The target is a KTSC domain-containing protein from the Bacteroidota/Chlorobiota group: MDLKWQEIGFDSDNIERIAHDGQKLYVEFKKTGKGYYYEDVSYEIFVRIMNKEVYSKSEGKPSFGATFNMLVIKSGFIGEQYR

The starting binder is a 126-residue nanobody: QVQLVESGGGLVQPGGSLRLSCAASGFTFEEARGYIMGWFRQAPGQGLEAVAAINYDGTRTYYADSVKGRFTISRDNSKNTLYLQMNSLRAEDTAVYYCAASAWGILNLEDSVAYWGQGTLVTVSS

Folding the sequences together gives this model.
């Protein structure tokens, strides 16, 4: 399946890009190029991550990492490697 | 200083059971909701294999296909301790087992592991 990848750039030290296929959230890591998916993460959550809705106290601004952590990680989703 | 210390390894016959423990210090599982906890293993002459992982509240788990139905991961956040119950052990389960705290909900040493221990040896042999 051809995913519509969103490049994260300097908004993350760890994540190169993310995508959503309607069922799963996909991420690729900068260091290794490996890809992972999180099952059952909604498209709405993907949009909220791209909008950086969560403020990071340590960065002093809205943050990709803080939003990802709050909406995906602290919600308990586990990622599985697919490549 | 974050530390993860594994224990419970040893020699066991095929078909036997062991329970591994991993005691955490320098952070609390309750405060570290952004980490999953998990186990890697490394058999002699092999690379690292992700074995099992568990999220903050235990509602989601991961198991490698090679251990499904035989191993159970669990955690006790009040004791800051992670467990791996290993049943129906086989010779191919022989490995050093490492406890890890990992970011991003992912168990990969290079991409996501923030902390890991020195390991505990499990030997399954007649």
């Amino acid at each position: 399946m051809d995913l519509k990848w969103q490049e994260i750039g300097f908004d993350s030290d760890n994540i190169e890009r993310i995508a959503h296929d309607g069922q799963k959230l996909y991420v690729e890591f900068k260091k290794t190029g490996k890809g992972y998916y999180y099952e059952d993460v909604s498209y709405e959550i993907f949009v909220r991550i791209m909008n950086k809705e969560v403020y990071s106290k340590s960065e002093g601004k809205p943050s990709f990492g803080a939003t990802f952590n709050m909406l995906v990680i602290k919600s308990g989703f586990i990622g599985e490697q697919y490549r | 200083q974050v530390q993860l210390v594994e224990s419970g390894g040893g020699l066991v016959q095929p078909g036997g059971s062991l329970r591994l423990s991993c005691a955490a210090s320098g952070f609390t599982f309750e405060e570290a909701r952004g980490y999953i906890m998990g186990w890697f293993r490394q058999a002699p002459g092999q690379g690292l294999e992700a074995v099992a992982a568990i999220n903050y509240d235990g509602t989601r788990t991961y198991y490698a296909d090679s251990v499904k139905g035989r191993f159970t991961i669990s955690r006790d956040n009040s004791k800051n301790t992670l467990y791996l119950q290993m049943n129906s052990l086989r010779a191919e389960d022989t490995a050093v087992y490492y406890c890890a705290a990992s970011a991003w909900g992912i168990l990969n040493l290079e991409d996501s592991v923030a902390y890991w221990g020195q390991g505990t040896l499990v030997t399954v042999s007649s």

The site combines the target's strand residues Phe29, Tyr36 and Tyr38 with helical Phe68 and Lys74 and a loop spanning Gly76 to Gly79. The nanobody's CDR3 covers the aromatic residues, CDR2 meets the loop, and CDR1 reaches Lys74. Numbering is sequential along each chain and follows no antibody scheme. All structures and binding changes here are computed, with none measured in the laboratory.

## Candidate 1: T61V + E110Y

T61V + E110Y is predicted to destabilize the complex greatly. In the starting design, CDR2 Thr61 grazes target Ile78, and CDR3 Glu110 rests against target Thr32. A bulky ring may fit poorly there, but the variant has no reliable pose, and neither substitution can be singled out.

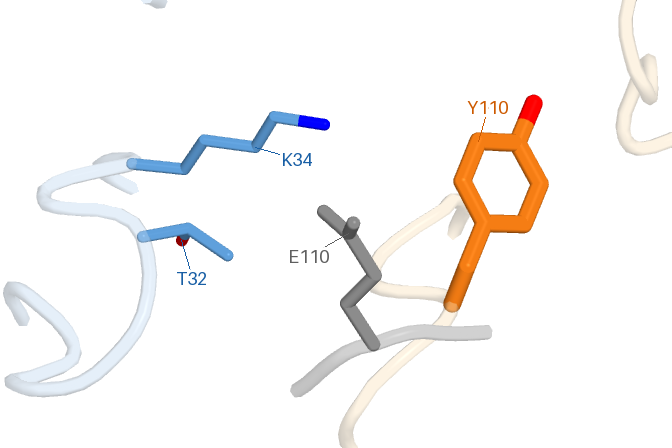
E110Y overlaid on the earlier pose near target Thr32 and Lys34, with the old side chain gray, the new one orange and target residues blue. In every panel, a dashed line is a polar contact in that particular model; the discussion ignores those that don't recur across predictions.

## Candidate 2: G34Y + E110N

Computed binding goes down sharply with G34Y + E110N. CDR1 Gly34 lies just within reach of target Asn69, Ile73 and Lys74, where tyrosine might be crowded. Asparagine shortens and neutralizes the side chain beside target Thr32. Without a dependable pose, either could be responsible.

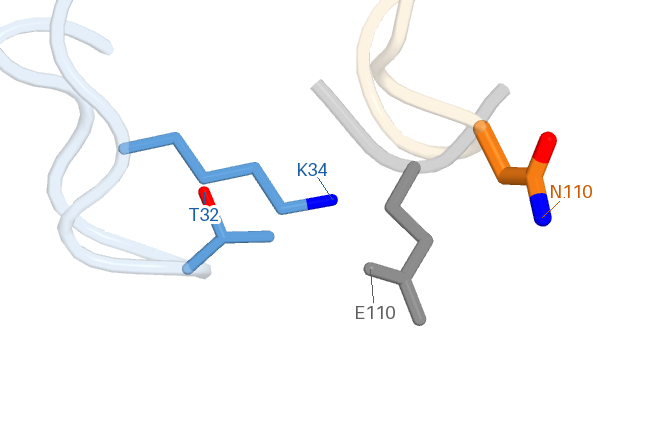
E110N overlaid on the earlier pose, beside target Thr32 and Lys34.

## Candidate 3: G34N + W104N

G34N + W104N is predicted to be strongly deleterious. CDR3 Trp104 originally spans target Asn14, Ile15, Phe29 and Phe68, a mostly hydrophobic surface that small, polar asparagine would probably cover poorly. The variant's placement is uncertain, however, and binder Asn34 may contribute.

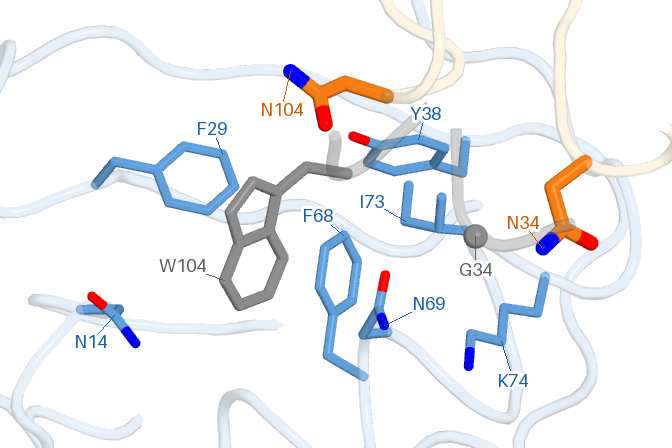
W104N and G34N with target residues including Phe29, Phe68 and Asn69.

## Candidate 4: L107V

With L107V alone, computed binding falls steeply. CDR3 Leu107 has no persistent target contact, and the valine variant cannot be placed confidently, so the contacts leave this loss unexplained.

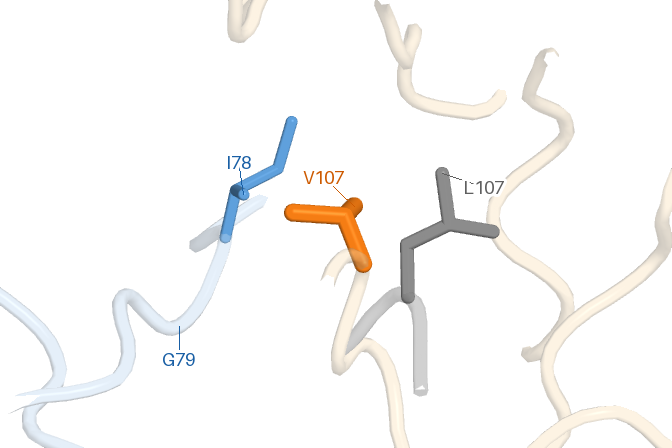
L107V overlaid on the earlier pose, near target Ile78 and Gly79.

## Candidate 5: G105D

G105D is predicted to destabilize the complex severely. CDR3 Gly105 shares a backbone hydrogen bond with target Gly79. No reliable pose emerges for aspartate, but such a close approach plausibly leaves little room for a charged side chain.

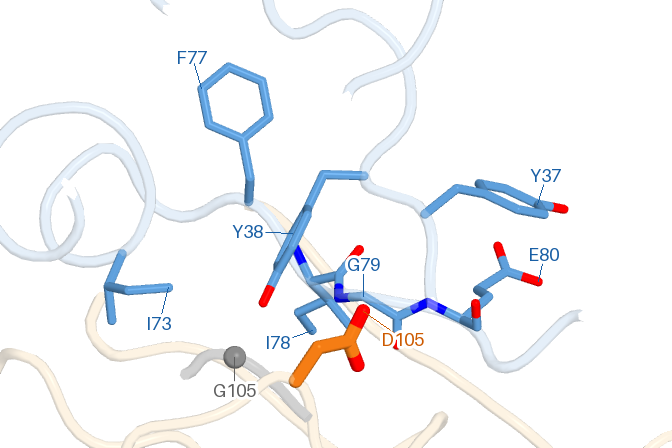
G105D overlaid on the earlier pose, among target residues including Tyr38, Phe77 and Gly79.

## Candidate 6: G34Y + N108Q

Computed binding goes down with G34Y + N108Q. CDR3 Asn108 lies against target Tyr36 and hydrogen-bonds to it, a geometry that the longer glutamine might disturb. Tyrosine again adds bulk at binder position 34, and the uncertain pose cannot separate these effects.

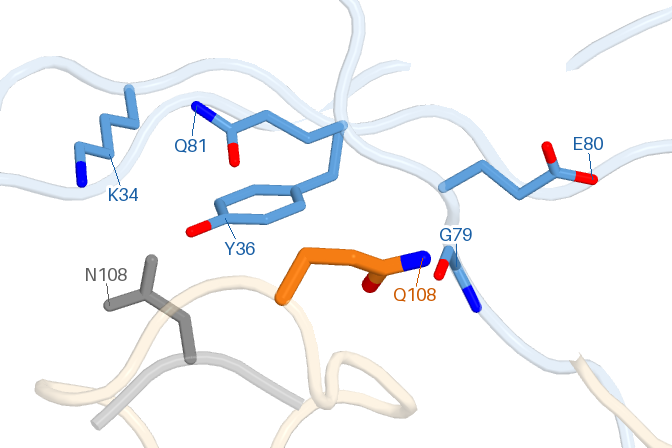
N108Q overlaid on the earlier pose, near target Tyr36, Glu80 and Gln81.

## Candidate 7: R60V + G105Q

R60V + G105Q is predicted to be highly deleterious. CDR2 Arg60 lies along target Phe77 and Ile78, which valine may be too short to reach, while glutamine could crowd the backbone pairing with target Gly79. Both explanations are tentative without a trustworthy pose.

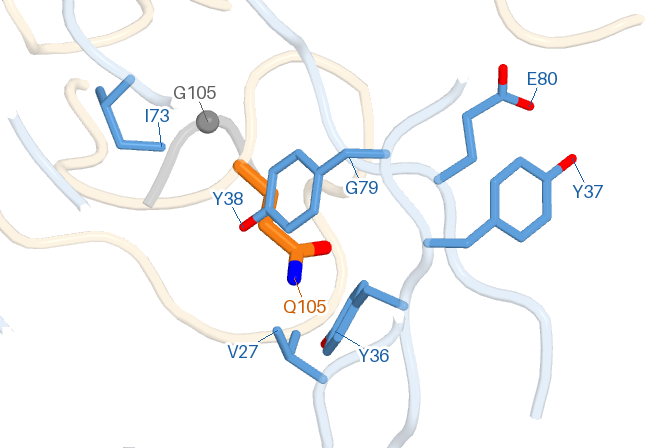
G105Q overlaid on the earlier pose, near target Tyr36, Tyr38 and Gly79.

## Candidate 8: I36V

I36V lowers computed binding. In CDR1, Val36 settles against target Ile78, which isoleucine only brushes. Binder Arg60 gains a salt bridge to target Asp40 and binder Tyr62 meets target Glu80, while binder Glu110 leaves target Thr32. These contacts, mostly gains, do not explain the decline. The starting sequence remains the working design.

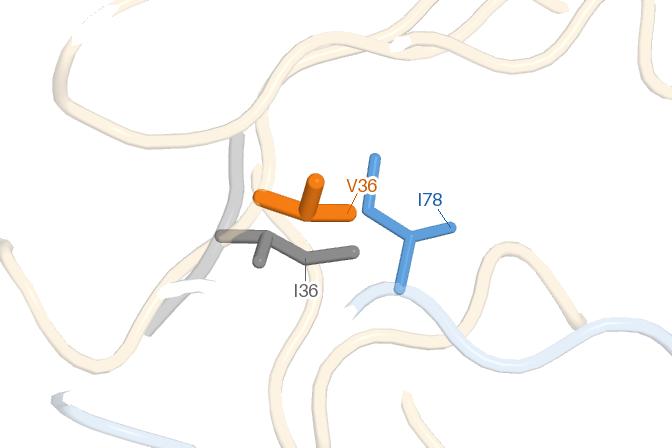
I36V beside target Ile78.

## Candidate 9: G34S + Y62W

G34S + Y62W is predicted to stabilize the complex, and both substitutions enter the working design. Ser34 supplies a small polar group that hydrogen-bonds to target Asn69. In CDR2, Tyr62 only skims target Ile78, whereas the broader Trp62 rests on target Glu80. Either gain could offset the loss of binder Arg33's contacts with target Lys74.

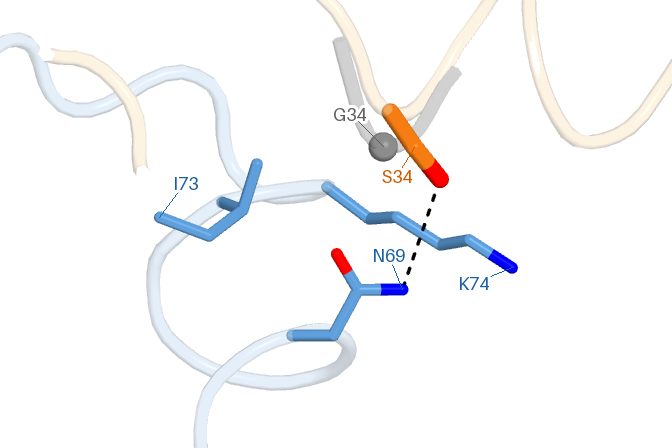
G34S with target Asn69, Ile73 and Lys74.

## Candidate 10: L107V + L109S

Computed binding goes up with L107V + L109S, and the pair is carried forward. Neither CDR3 leucine has a lasting target contact. Val107 now lies against target Ile78 and pairs its backbone with Gly79, while Ser109 touches target Tyr36 and hydrogen-bonds to Gln81. Binder Asn108 also engages target Glu80 and the Gln81 backbone, although binder Ser34 loses its hydrogen bond.

Valine favors extended backbones, which may suit this pairing. Since L107V alone is strongly deleterious in the prediction for candidate 4, its effect apparently depends on Ser109, the previously retained substitutions, or both.

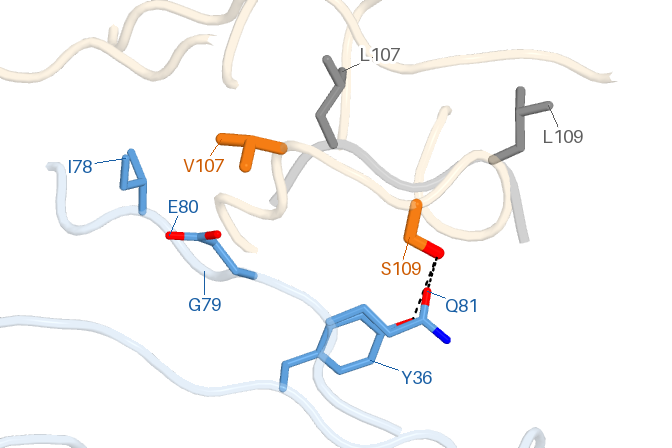
L107V and L109S with target Tyr36 and Ile78 through Gln81, the old binder overlaid on the new pose.

## Candidate 11: S34G + W104L

S34G + W104L is predicted to be deleterious. Leu104 keeps tryptophan's contacts with target Phe29 and Ile73 and its backbone hydrogen bond to Tyr38, but loses Asn14 and Phe68. Glycine further thins the already faint contacts at binder position 34. Together with candidate 3, this suggests a preference for the large indole, although neither candidate isolates it.

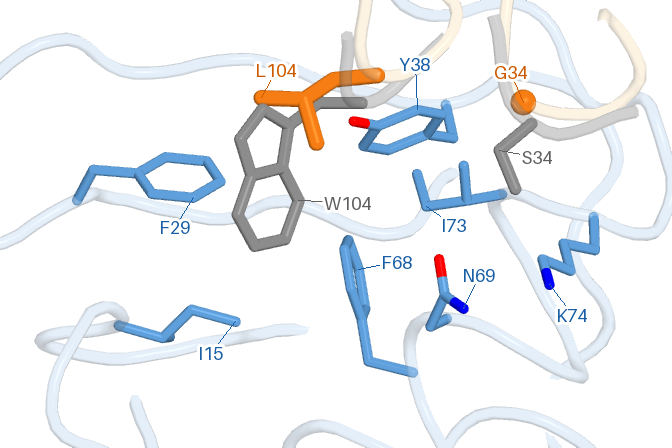
W104L and S34G with target residues including Phe29, Phe68 and Ile73.

## Candidate 12: E30Q + G105T

With E30Q + G105T, computed binding goes down. Replacing CDR1 Glu30 removes a salt bridge to target Lys74. Thr105 keeps the backbone bond to target Gly79 and adds a hydrogen bond to the Phe77 backbone, but neighboring binder Trp104 loses target Asn14. The branched side chain may shift CDR3 unfavorably.

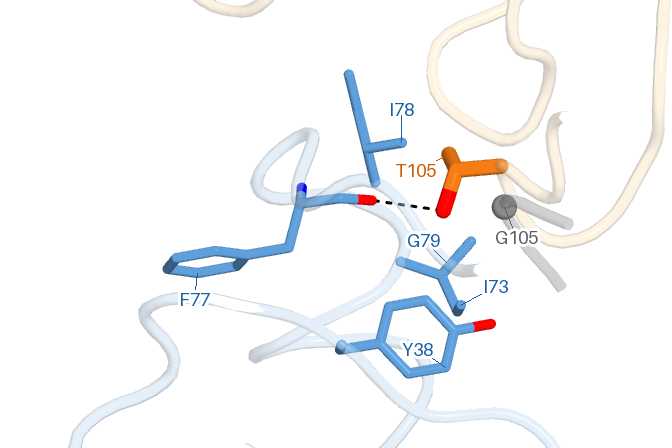
G105T near target Tyr38, Phe77 and Gly79.

## Candidate 13: I36V + W62Y

I36V + W62Y is predicted to be beneficial and joins the working design. Binder Val36 draws back from target Ile78, while the restored Tyr62 stays against target Glu80 without tryptophan's hydrogen bond. These reduced contacts do not account for the gain. The contrast with candidate 8 suggests that context matters for Val36, and Trp62 appears dispensable.

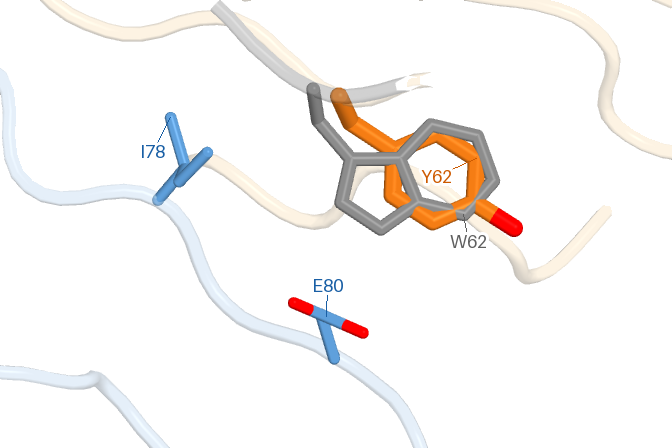
W62Y beside target Ile78 and Glu80.

## Candidate 14: S109A

S109A is predicted to destabilize the complex. In the working design, Ser109 hydrogen-bonds to target Tyr36 and Gln81, whereas alanine scarcely reaches either. Because only the hydroxyl is removed, those bonds are the likely source of serine's advantage.

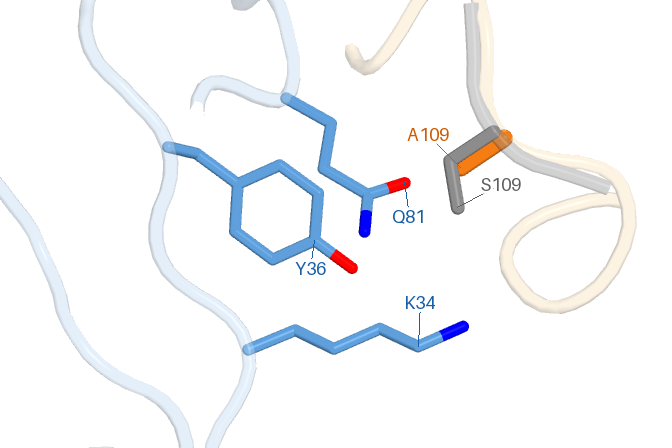
S109A with target Lys34, Tyr36 and Gln81.

## Candidate 15: E30L

E30L is predicted to be neutral and is not retained. Leucine gives up the salt bridge to target Lys74 without finding another partner. That bridge therefore seems to contribute little, making G105T the likelier cause of candidate 12's decline.

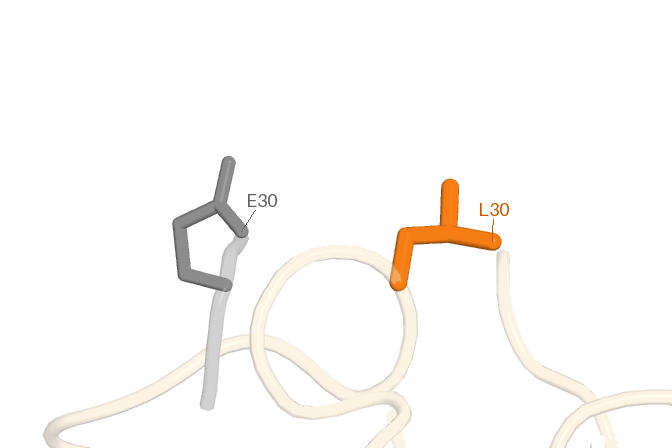
E30L, with the old binder overlaid on the new pose and no target residue close enough to draw.

## Candidate 16: S112L

Computed binding goes up with S112L, which is kept. CDR3 Ser112 has no consistent target contact, but leucine reaches target Phe29 and Tyr36, plausibly shielding their rings from water. Nearby, binder Ile106 trades target Phe29 for Tyr38 and Gly79, and binder Ser109 releases target Tyr36 while keeping Gln81.

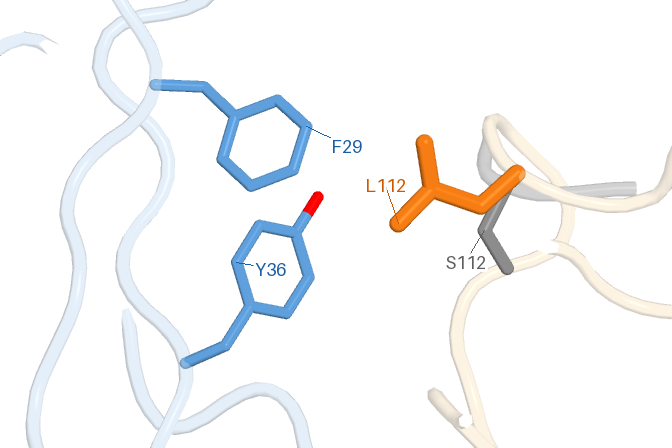
S112L with target Phe29 and Tyr36.

## The final design and the target's preferences

Candidate 16 is the best design overall, with predicted binding far above that of the start. It carries G34S + I36V + L107V + L109S + S112L.

Its sequence is: QVQLVESGGGLVQPGGSLRLSCAASGFTFEEARSYVMGWFRQAPGQGLEAVAAINYDGTRTYYADSVKGRFTISRDNSKNTLYLQMNSLRAEDTAVYYCAASAWGIVNSEDLVAYWGQGTLVTVSS

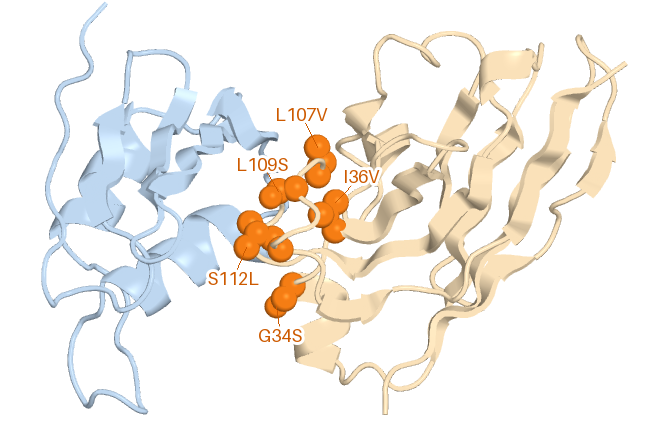
The final complex, with the target pale blue, the binder pale orange and side chains that differ from the start shown as orange spheres.

The predictions favor a CDR3 that covers the target's aromatic surface while pairing with its backbone. Binder Trp104 supplies a broad ring against target Asn14, Ile15, Phe29, Phe68 and Ile73, and binder Ile106 and Leu112 add aliphatic packing across target Phe29, Tyr36 and Tyr38. Binder Gly105 and Val107 both form backbone hydrogen bonds with target Gly79, although valine is favored only in combination with other substitutions.

Around this core, the modelled interface uses short polar side chains and complementary charges. Binder Asn108 and Ser109 hydrogen-bond to target Gln81, and binder Asp111 and Arg60 form salt bridges with target Lys34 and Asp40, respectively. CDR2 also places Asn55 at the backbone of target Gly76 and Tyr62 against target Glu80.

The predictions argue against adding a side chain at binder position 105 or removing the hydroxyl at 109. Less certainly, because the evidence comes from paired substitutions, they disfavor shrinking Trp104, replacing Arg60, Asn108 or Glu110, and exceeding serine's size at binder position 34. An unfavorable substitution can still merit another test once the surrounding interface has changed.